# Designing a nanobody against the Gcv operon activator

An arginine on a strand of the Gcv operon activator from Raoultella terrigena meets an unlikely neighbour in the starting model: another arginine, of like charge, on the nanobody we are redesigning. A structure prediction model's rating of the interface underlies every effect described here, so structures and outcomes alike are computed, not measured.

Target sequence: MKKTEQSAEREGWAESGLANDPPLRAVRAFEAIARLGSITLAAQELAISPSAVSHQLKVLEGYLQIPLTERQGRRLTLSLQGREYYRSIRAGV

Starting nanobody: QVQLVESGGGLVQAGGSLRLSCAVSGRTSSVNIVGWFRQAPGKEREFVAGINLDTGTTYVADSAKGRFTISRDNAKNSVYLQMDSLKPEDTALYYCAAIRRGRISTADDPEYYDYWGQGTQVTVSS

Predicted starting complex, target first:
């Protein structure tokens, strides 16, 4: 039974909110992709390669266990879950 | 349902300057990225510069860095390419193009661009 004993660990991070948060670097990459509509522009803003941006997107998808993007042929768009997640990180929650 | 019209092309001597304009009309809110491409005879279409219309974020191809500047005037639904220090190898047909909102694109890949203008010729003489 870990819940009450684990509350101290969760409260210890409460000022940072990092205990249950997704990887910050991956969240930043996804936010930039969604806001700018472009892996190329996101890569430039974050000062990393386009492949590193794509890698961070996959890292976030793996962490959340949901698809954030979807393909129709060569077209890439946000998935429904991706749009919902983007709204949540813009709102600060 | 978006139309793009380029203007400002012409003949200029090497070292000179030109300013290209791209007027965007129709459902202008349906696009969020405008890019400039160029095509010289016998060559494939080449990315020059792009801009995100919401944020003003720009991306300029290496061949144009330091010489070309892309900008926007959202009130006029227009995007500009200021071309300075022009060289004969800049001679090409210049196109503006736009990407629909909701895409996750690679801004330098013409296959992501949904709407294209007819082009304006730039000729740089020595």
């Amino acid at each position: 039974m870990k819940k009450t004993e684990q509350s101290a660990e969760r409260e210890g991070w409460a000022e940072s909110g990092l205990a249950n948060d997704p990887p910050l670097r991956a969240v930043r990459a996804f936010e930039a992709i969604a806001r700018l509509g472009s892996i190329t522009l996101a890569a430039q803003e974050l000062a990393i390669s386009p492949s590193a941006v794509s890698h961070q997107l996959k890292v976030l998808e793996g962490y959340l266990q949901i698809p954030l993007t979807e393909r129709q042929g060569r077209r890439l768009t946000l998935s429904l879950q991706g749009r919902e997640y983007y709204r949540s990180i813009r709102a600060g929650v | 349902q978006v139309q793009l019209v380029e203007s400002g092309g012409g003949l200029v001597q090497a070292g000179g300057s030109l300013r290209l304009s791209c007027a965007v009309s129709g459902r202008t809110s349906s696009v969020n990225i405008v890019g400039w491409f160029r095509q010289a005879p016998g060559k494939e279409r080449e990315f020059v510069a792009g801009i995100n219309l919401d944020t003003g974020t720009t991306y300029v191809a290496d061949s144009a860095k330091g010489r070309f500047t892309i900008s926007r005037d959202n009130a006029k639904n227009s995007v500009y390419l200021q071309m300075d220090s022009l060289k004969p190898e800049d001679t090409a047909l210049y196109y503006c193009a736009a990407i629909r909102r909701g895409r996750i694109s690679t801004a330098d890949d013409p296959e992501y661009y949904d709407y294209w203008g007819q082009g304006t010729q730039v000729t740089v003489s020595s």

Numbering is sequential along each chain, with no antibody scheme. The nanobody's CDR2 loop lies against helical target residues Leu36, Thr40, Leu41 and Gln44. Its CDR3 loop spans target Gly37 to Thr40 and the stretch from Arg74 to Leu78, where binder Arg103 meets target Arg75. All mutations are in the binder, and each variant is compared with the current lead, the best design so far.

## 1. Ala107Ile and Pro110Lys

In CDR3, Ala107 hydrogen bonds through its backbone to target Thr40, while Pro110 makes no lasting contact. The modelled interface improves greatly, and this variant becomes the current lead.

Ile107 keeps the bond and adds packing against target Thr40 and Leu41, and the backbone of binder Ser105 gains a bond to target Ser38. Lys110 makes no lasting contact either, so the larger hydrophobic side chain at 107 is the likelier cause, though neither mutation is tested alone.

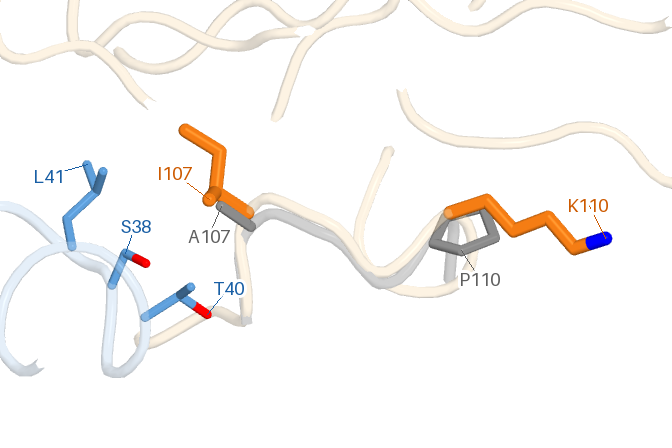
Ala107Ile and Pro110Lys near target Ser38, Thr40 and Leu41, with old side chains gray, new ones orange and target residues blue. Only one of the repeated predictions is pictured each time, with dashes for its possible hydrogen bonds; the description keeps to bonds found in a majority of the models.

## 2. Thr58Ser and Glu111Ser

Thr58 in CDR2 and Glu111 in CDR3 make backbone hydrogen bonds to target Gln44 and Arg75, respectively. The pair is predicted to be neutral and is not kept. Both bonds survive, as one would expect of contacts that need no particular side chain.

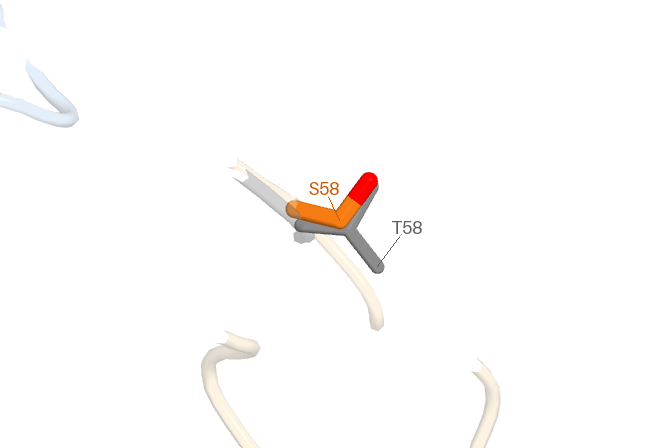
Thr58Ser, with no target residue close enough to draw.

## 3. Ile33Arg and Tyr112Phe

Binder Ile33 in CDR1 grazes target Leu36, Gly37 and Ser38, and Tyr112 in CDR3 brushes target Arg75. This variant is a far poorer predicted binder and is dropped.

The model cannot place it reliably. A long, charged arginine may crowd the target around Gly37, but the loss of the tyrosine hydroxyl could also contribute.

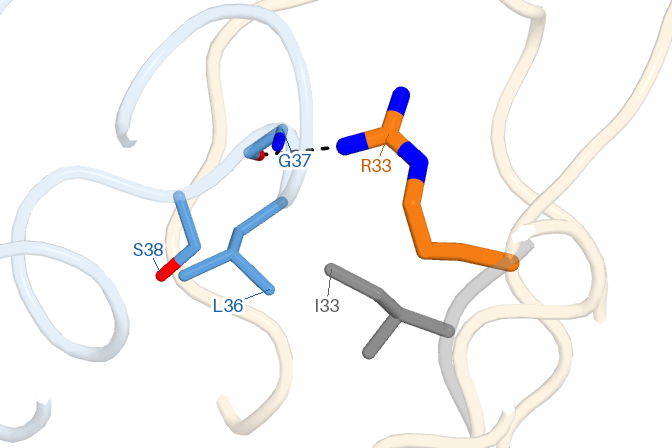
Ile33Arg beside target Leu36, Gly37 and Ser38.

## 4. Gly102Leu and Asp114Glu

Both positions are in CDR3, where Gly102 only skims target Leu76, Thr77 and Leu78, and Asp114 hardly reaches target Arg75. Predicted binding is stronger, and both mutations enter the current lead.

Leu102 makes a backbone-to-backbone hydrogen bond with target Leu78 and rests against target Arg83. The longer Glu114 lies along Arg75 and forms a salt bridge with it, plausibly offsetting the like charge of binder Arg103. Arg103 also gains hydrogen bonds to target Gln72 and Thr77, and binder Tyr112 settles against Arg75. Either mutation, or both, could account for the gain.

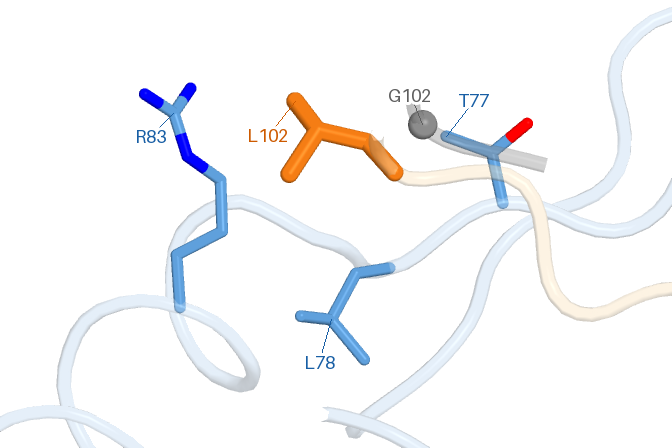
Gly102Leu with target Thr77, Leu78 and Arg83.

## 5. Ser105Arg

Ser105 in CDR3 pairs its backbone with those of target Gly37 and Ile39, and its side chain also bonds to the Gly37 backbone. The modelled interface deteriorates sharply, so serine stays.

No dependable binding geometry emerges. Such close backbone pairing probably leaves room for a small hydroxyl but not for arginine.

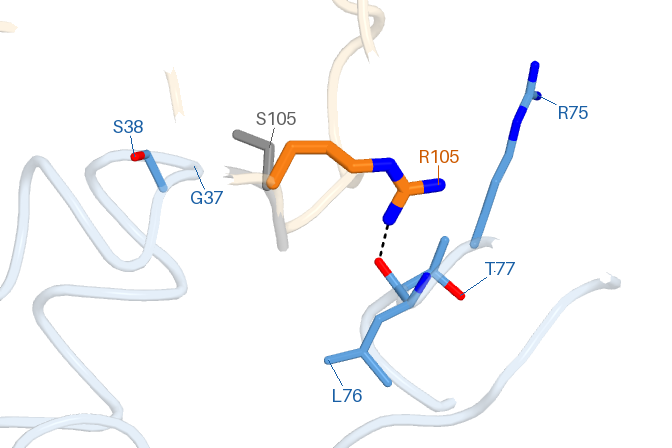
Ser105Arg among target Gly37, Ser38, Arg75, Leu76 and Thr77.

## 6. Tyr59Thr and Tyr112Ile

Tyr59 in CDR2 covers target Thr40, Leu41 and Gln44, while Tyr112 leans on target Arg75. The pair is predicted to be very harmful and is discarded.

The model finds no convincing arrangement for the complex. Short, branched side chains presumably cannot replace the broad faces of these rings, though we cannot tell which loss matters more.

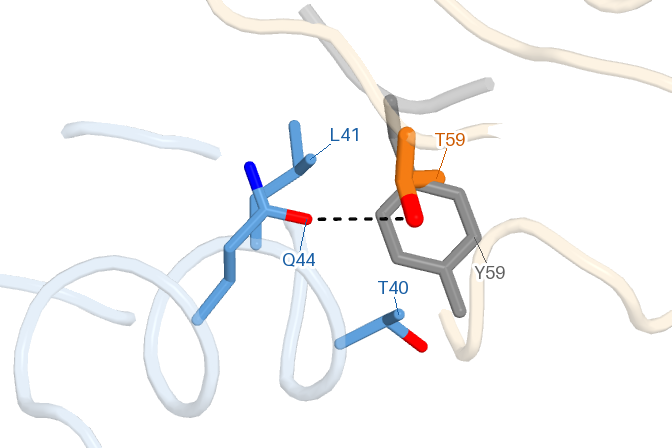
Tyr59Thr near target Thr40, Leu41 and Gln44.

## 7. Ile104Leu and Ile107Val

Ile104 in CDR3 nestles among target Ile33, Ile39, Thr69, Leu76, Thr77 and Leu78, and pairs its backbone with Leu76. Ile107 touches target Thr40 and Leu41. Predicted binding is much weaker, and both isoleucines stay.

Val107 keeps the same partners, but Leu104 loses target Ile39, and binder Arg103 loses its bond to target Thr77. This hints that the pocket is sensitive to side-chain shape, although these modest changes do not fully explain so large a drop.

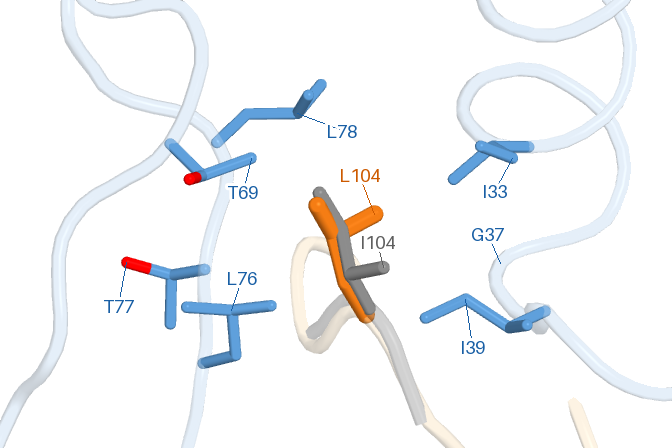
Ile104Leu amid target Ile33, Ile39, Thr69, Leu76 and Leu78.

## 8. Tyr112Trp

Tyr112 lies against target Arg75. Tryptophan is predicted to be harmless but no better, so the current lead stands. The larger ring keeps that contact and also reaches target Leu76, suggesting that there is room here but little to gain by filling it.

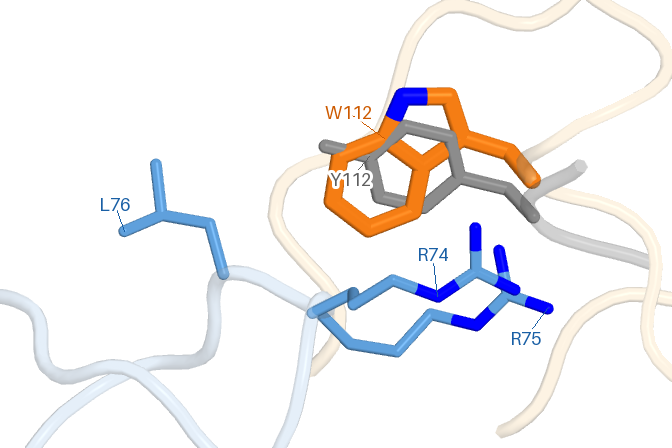
Tyr112Trp beside target Arg74, Arg75 and Leu76.

## 9. Thr57Tyr

Thr57 in CDR2 rests against target Leu36. The modelled interface is essentially unchanged in quality, and the mutation is not adopted.

Tyr57 retains Leu36 and both touches and hydrogen bonds to target Glu45. Binder Tyr112 picks up target Leu76, but binder Tyr59 loses target Leu41, so gains and losses may cancel.

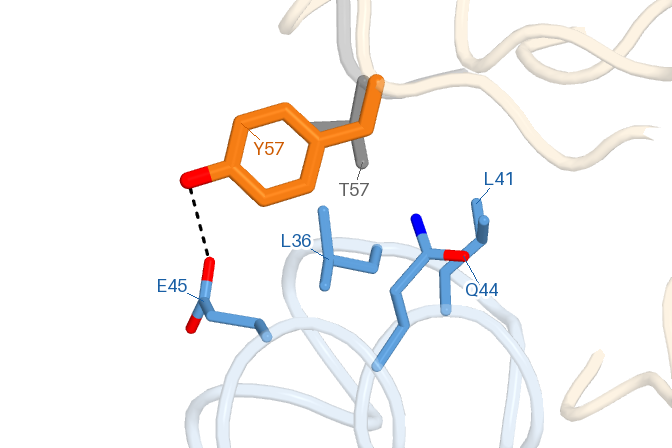
Thr57Tyr with target Leu36, Leu41, Gln44 and Glu45.

## 10. Ile107Phe

Ile107 sits against target Thr40 and Leu41, with a backbone bond to Thr40. Phenylalanine is predicted to be strongly deleterious and is rejected.

The nanobody's placement becomes uncertain. Alanine, valine and isoleucine all allow this backbone bond, so the rigid ring is probably too bulky for the space.

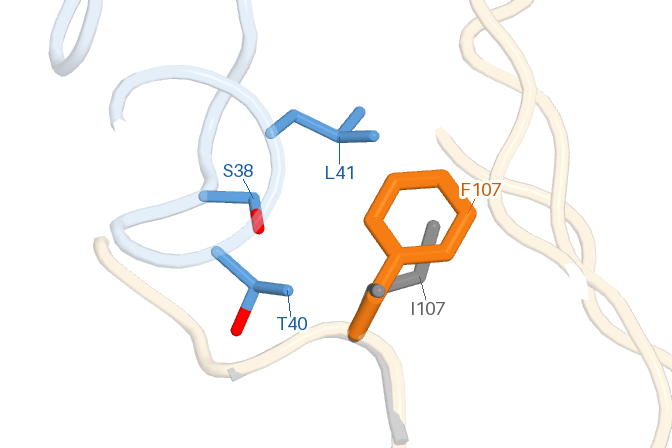
Ile107Phe near target Ser38, Thr40 and Leu41.

## 11. Ile104Asp

Ile104 occupies the largely hydrophobic pocket that includes target Ile33, Ile39, Leu76 and Leu78. With aspartate, the nanobody is a much poorer predicted binder, and the current lead is retained.

The model yields no trustworthy complex. Burying a carboxylate here would strip it of water without supplying an opposite charge, which probably compounds the loss of packing.

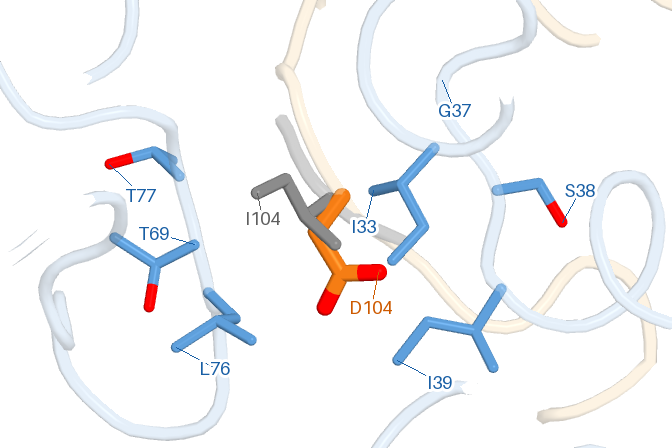
Ile104Asp surrounded by target Ile33, Ile39, Thr69, Leu76 and Thr77.

## 12. Thr106Tyr

Thr106 in CDR3 makes only glancing contact with target Ser38 and Thr40. Tyrosine is predicted to be beneficial and joins the current lead.

Its ring lies against target Ile39, and binder Asp108 now touches and hydrogen bonds to target Thr40. Covering the hydrophobic Ile39 and securing the adjacent loop seem to outweigh the loss of packing between binder Tyr112 and target Arg75.

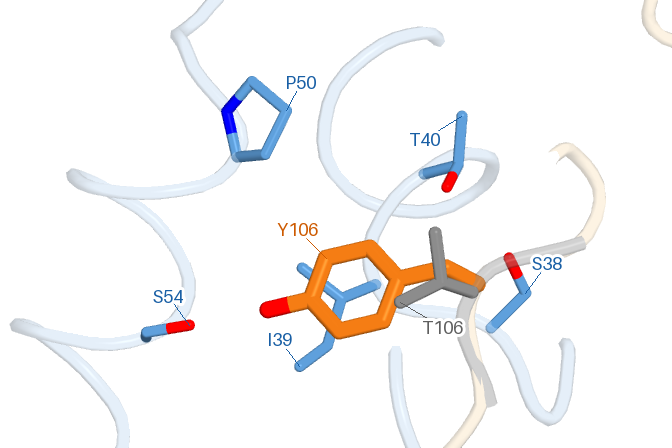
Thr106Tyr with target Ser38, Ile39, Thr40, Pro50 and Ser54.

## 13. Ser105Pro and Glu111Lys

Ser105 bonds to the backbones of target Gly37 and Ile39. In the current lead, Glu111 forms a salt bridge with target Arg74 and a backbone bond to Arg75. The modelled interface deteriorates severely, and neither mutation is kept.

The model cannot settle on a binding mode. Proline lacks both the backbone NH and the hydroxyl of serine, while lysine brings positive charge toward the target's arginines. Either could be responsible.

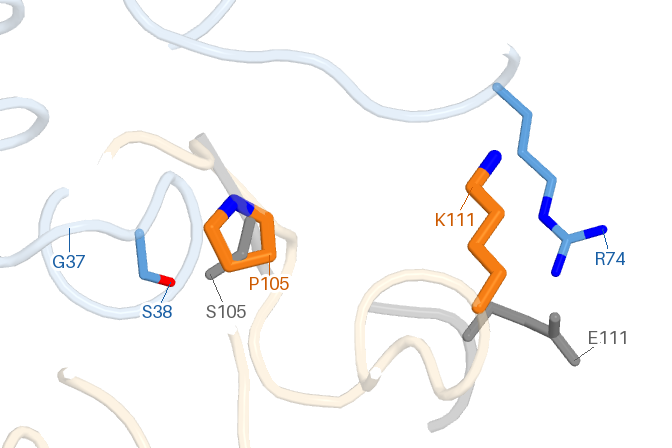
Ser105Pro and Glu111Lys near target Gly37, Ser38 and Arg74.

## 14. Tyr59Phe

Tyr59 spans target Thr40, Leu41 and Gln44. Predicted binding is about the same with phenylalanine, and the current lead keeps tyrosine. Phe59 still covers Thr40 and Gln44 but loses Leu41, so the hydroxyl appears dispensable.

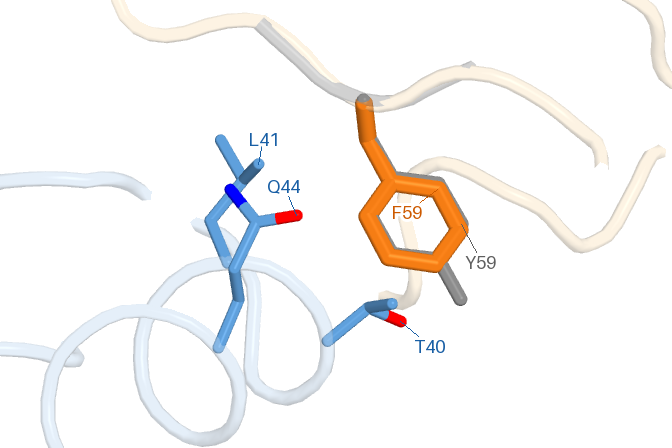
Tyr59Phe against target Thr40, Leu41 and Gln44.

## 15. Tyr59Thr and Leu102Asp

Tyr59 contacts target Thr40, Leu41 and Gln44, while Leu102 bonds to the backbone of target Leu78 and touches Arg83. Together the mutations are predicted to be highly harmful, and they are set aside.

Thr59 offers only a hydrogen bond to Gln44, and Asp102 merely grazes target Thr77, forming no salt bridge with Arg83. Binder Ile33 also loses target Gly37, and binder Arg103 loses target Gln72. The interface seems to loosen at both sites, so neither mutation can be singled out.

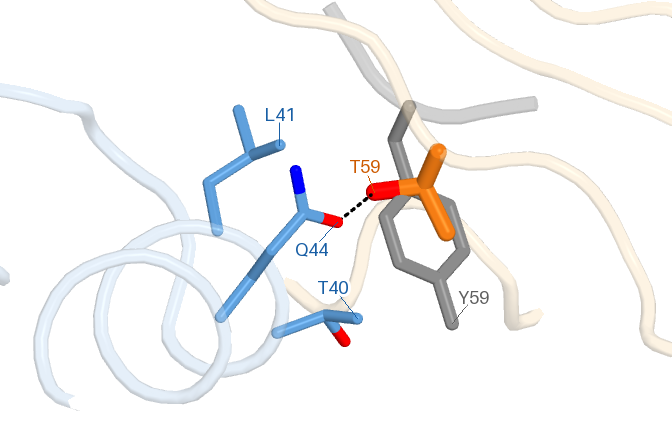
Tyr59Thr beside target Thr40, Leu41 and Gln44.

## 16. Tyr59Phe and Tyr106Asp

Tyr59 lies over target Thr40, Leu41 and Gln44, and Tyr106 over target Ile39. Predicted binding is far weaker, so the current lead is unchanged.

Phe59 behaves as in variant 14, where it was neutral alone, which points to Asp106. The aspartate bonds to Thr40 but abandons Ile39, and binder Asp108 loses its packing against Thr40. A negative charge probably suits this spot poorly, with a hydrophobic surface nearby and Asp108 just along the loop.

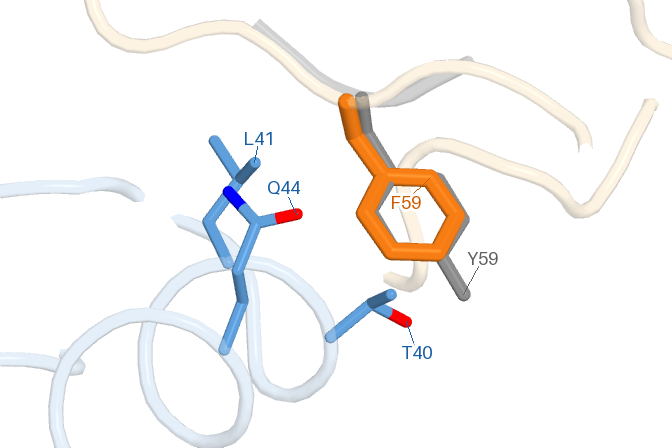
Tyr59Phe near target Thr40, Leu41 and Gln44.

## The final design

The best design is variant 12, which carries Gly102Leu, Thr106Tyr, Ala107Ile, Pro110Lys and Asp114Glu, all in CDR3. It is a far better predicted binder than the starting nanobody, and its interface is modelled with confidence.

Final nanobody: QVQLVESGGGLVQAGGSLRLSCAVSGRTSSVNIVGWFRQAPGKEREFVAGINLDTGTTYVADSAKGRFTISRDNAKNSVYLQMDSLKPEDTALYYCAAIRRLRISYIDDKEYYEYWGQGTQVTVSS

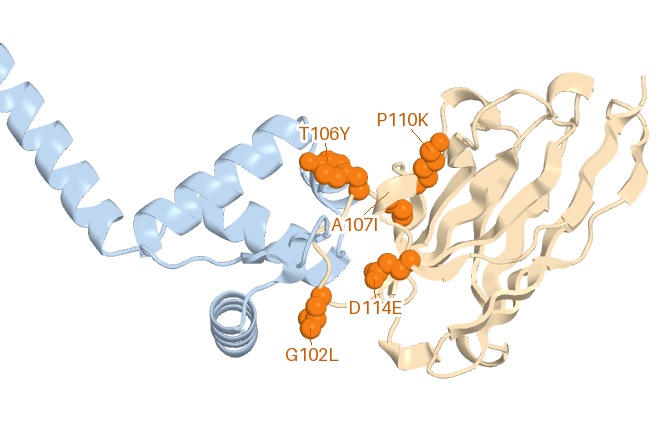
The final complex, with the target pale blue, the binder pale orange and the side chains that differ from the start as orange spheres.

## What this target wants from a binder

The predictions favor a CDR3 that pairs with the target's backbone and covers its hydrophobic patches. At the core are binder Ile104, filling the pocket lined by target Ile33, Ile39, Leu76 and Leu78, and the small Ser105, bonded to target Gly37 and Ile39. Around them, the favored binder residues are tyrosine at 106 over target Ile39, a medium aliphatic side chain at 107 and an aromatic ring at 59, both near target Thr40. Leucine at 102 and glutamate at 114, facing target Arg83 and Arg75, are favored as a pair. Binder positions 57, 58 and 112 tolerate some change, as does 111 with serine.

The predictions argue against aspartate at 104 or 106, arginine at 105 and phenylalanine at 107. On the less certain evidence of paired mutations, they also discourage arginine at 33, threonine at 59, aspartate at 102, proline at 105, lysine at 111, isoleucine at 112 and even the conservative combination of Leu104 with Val107.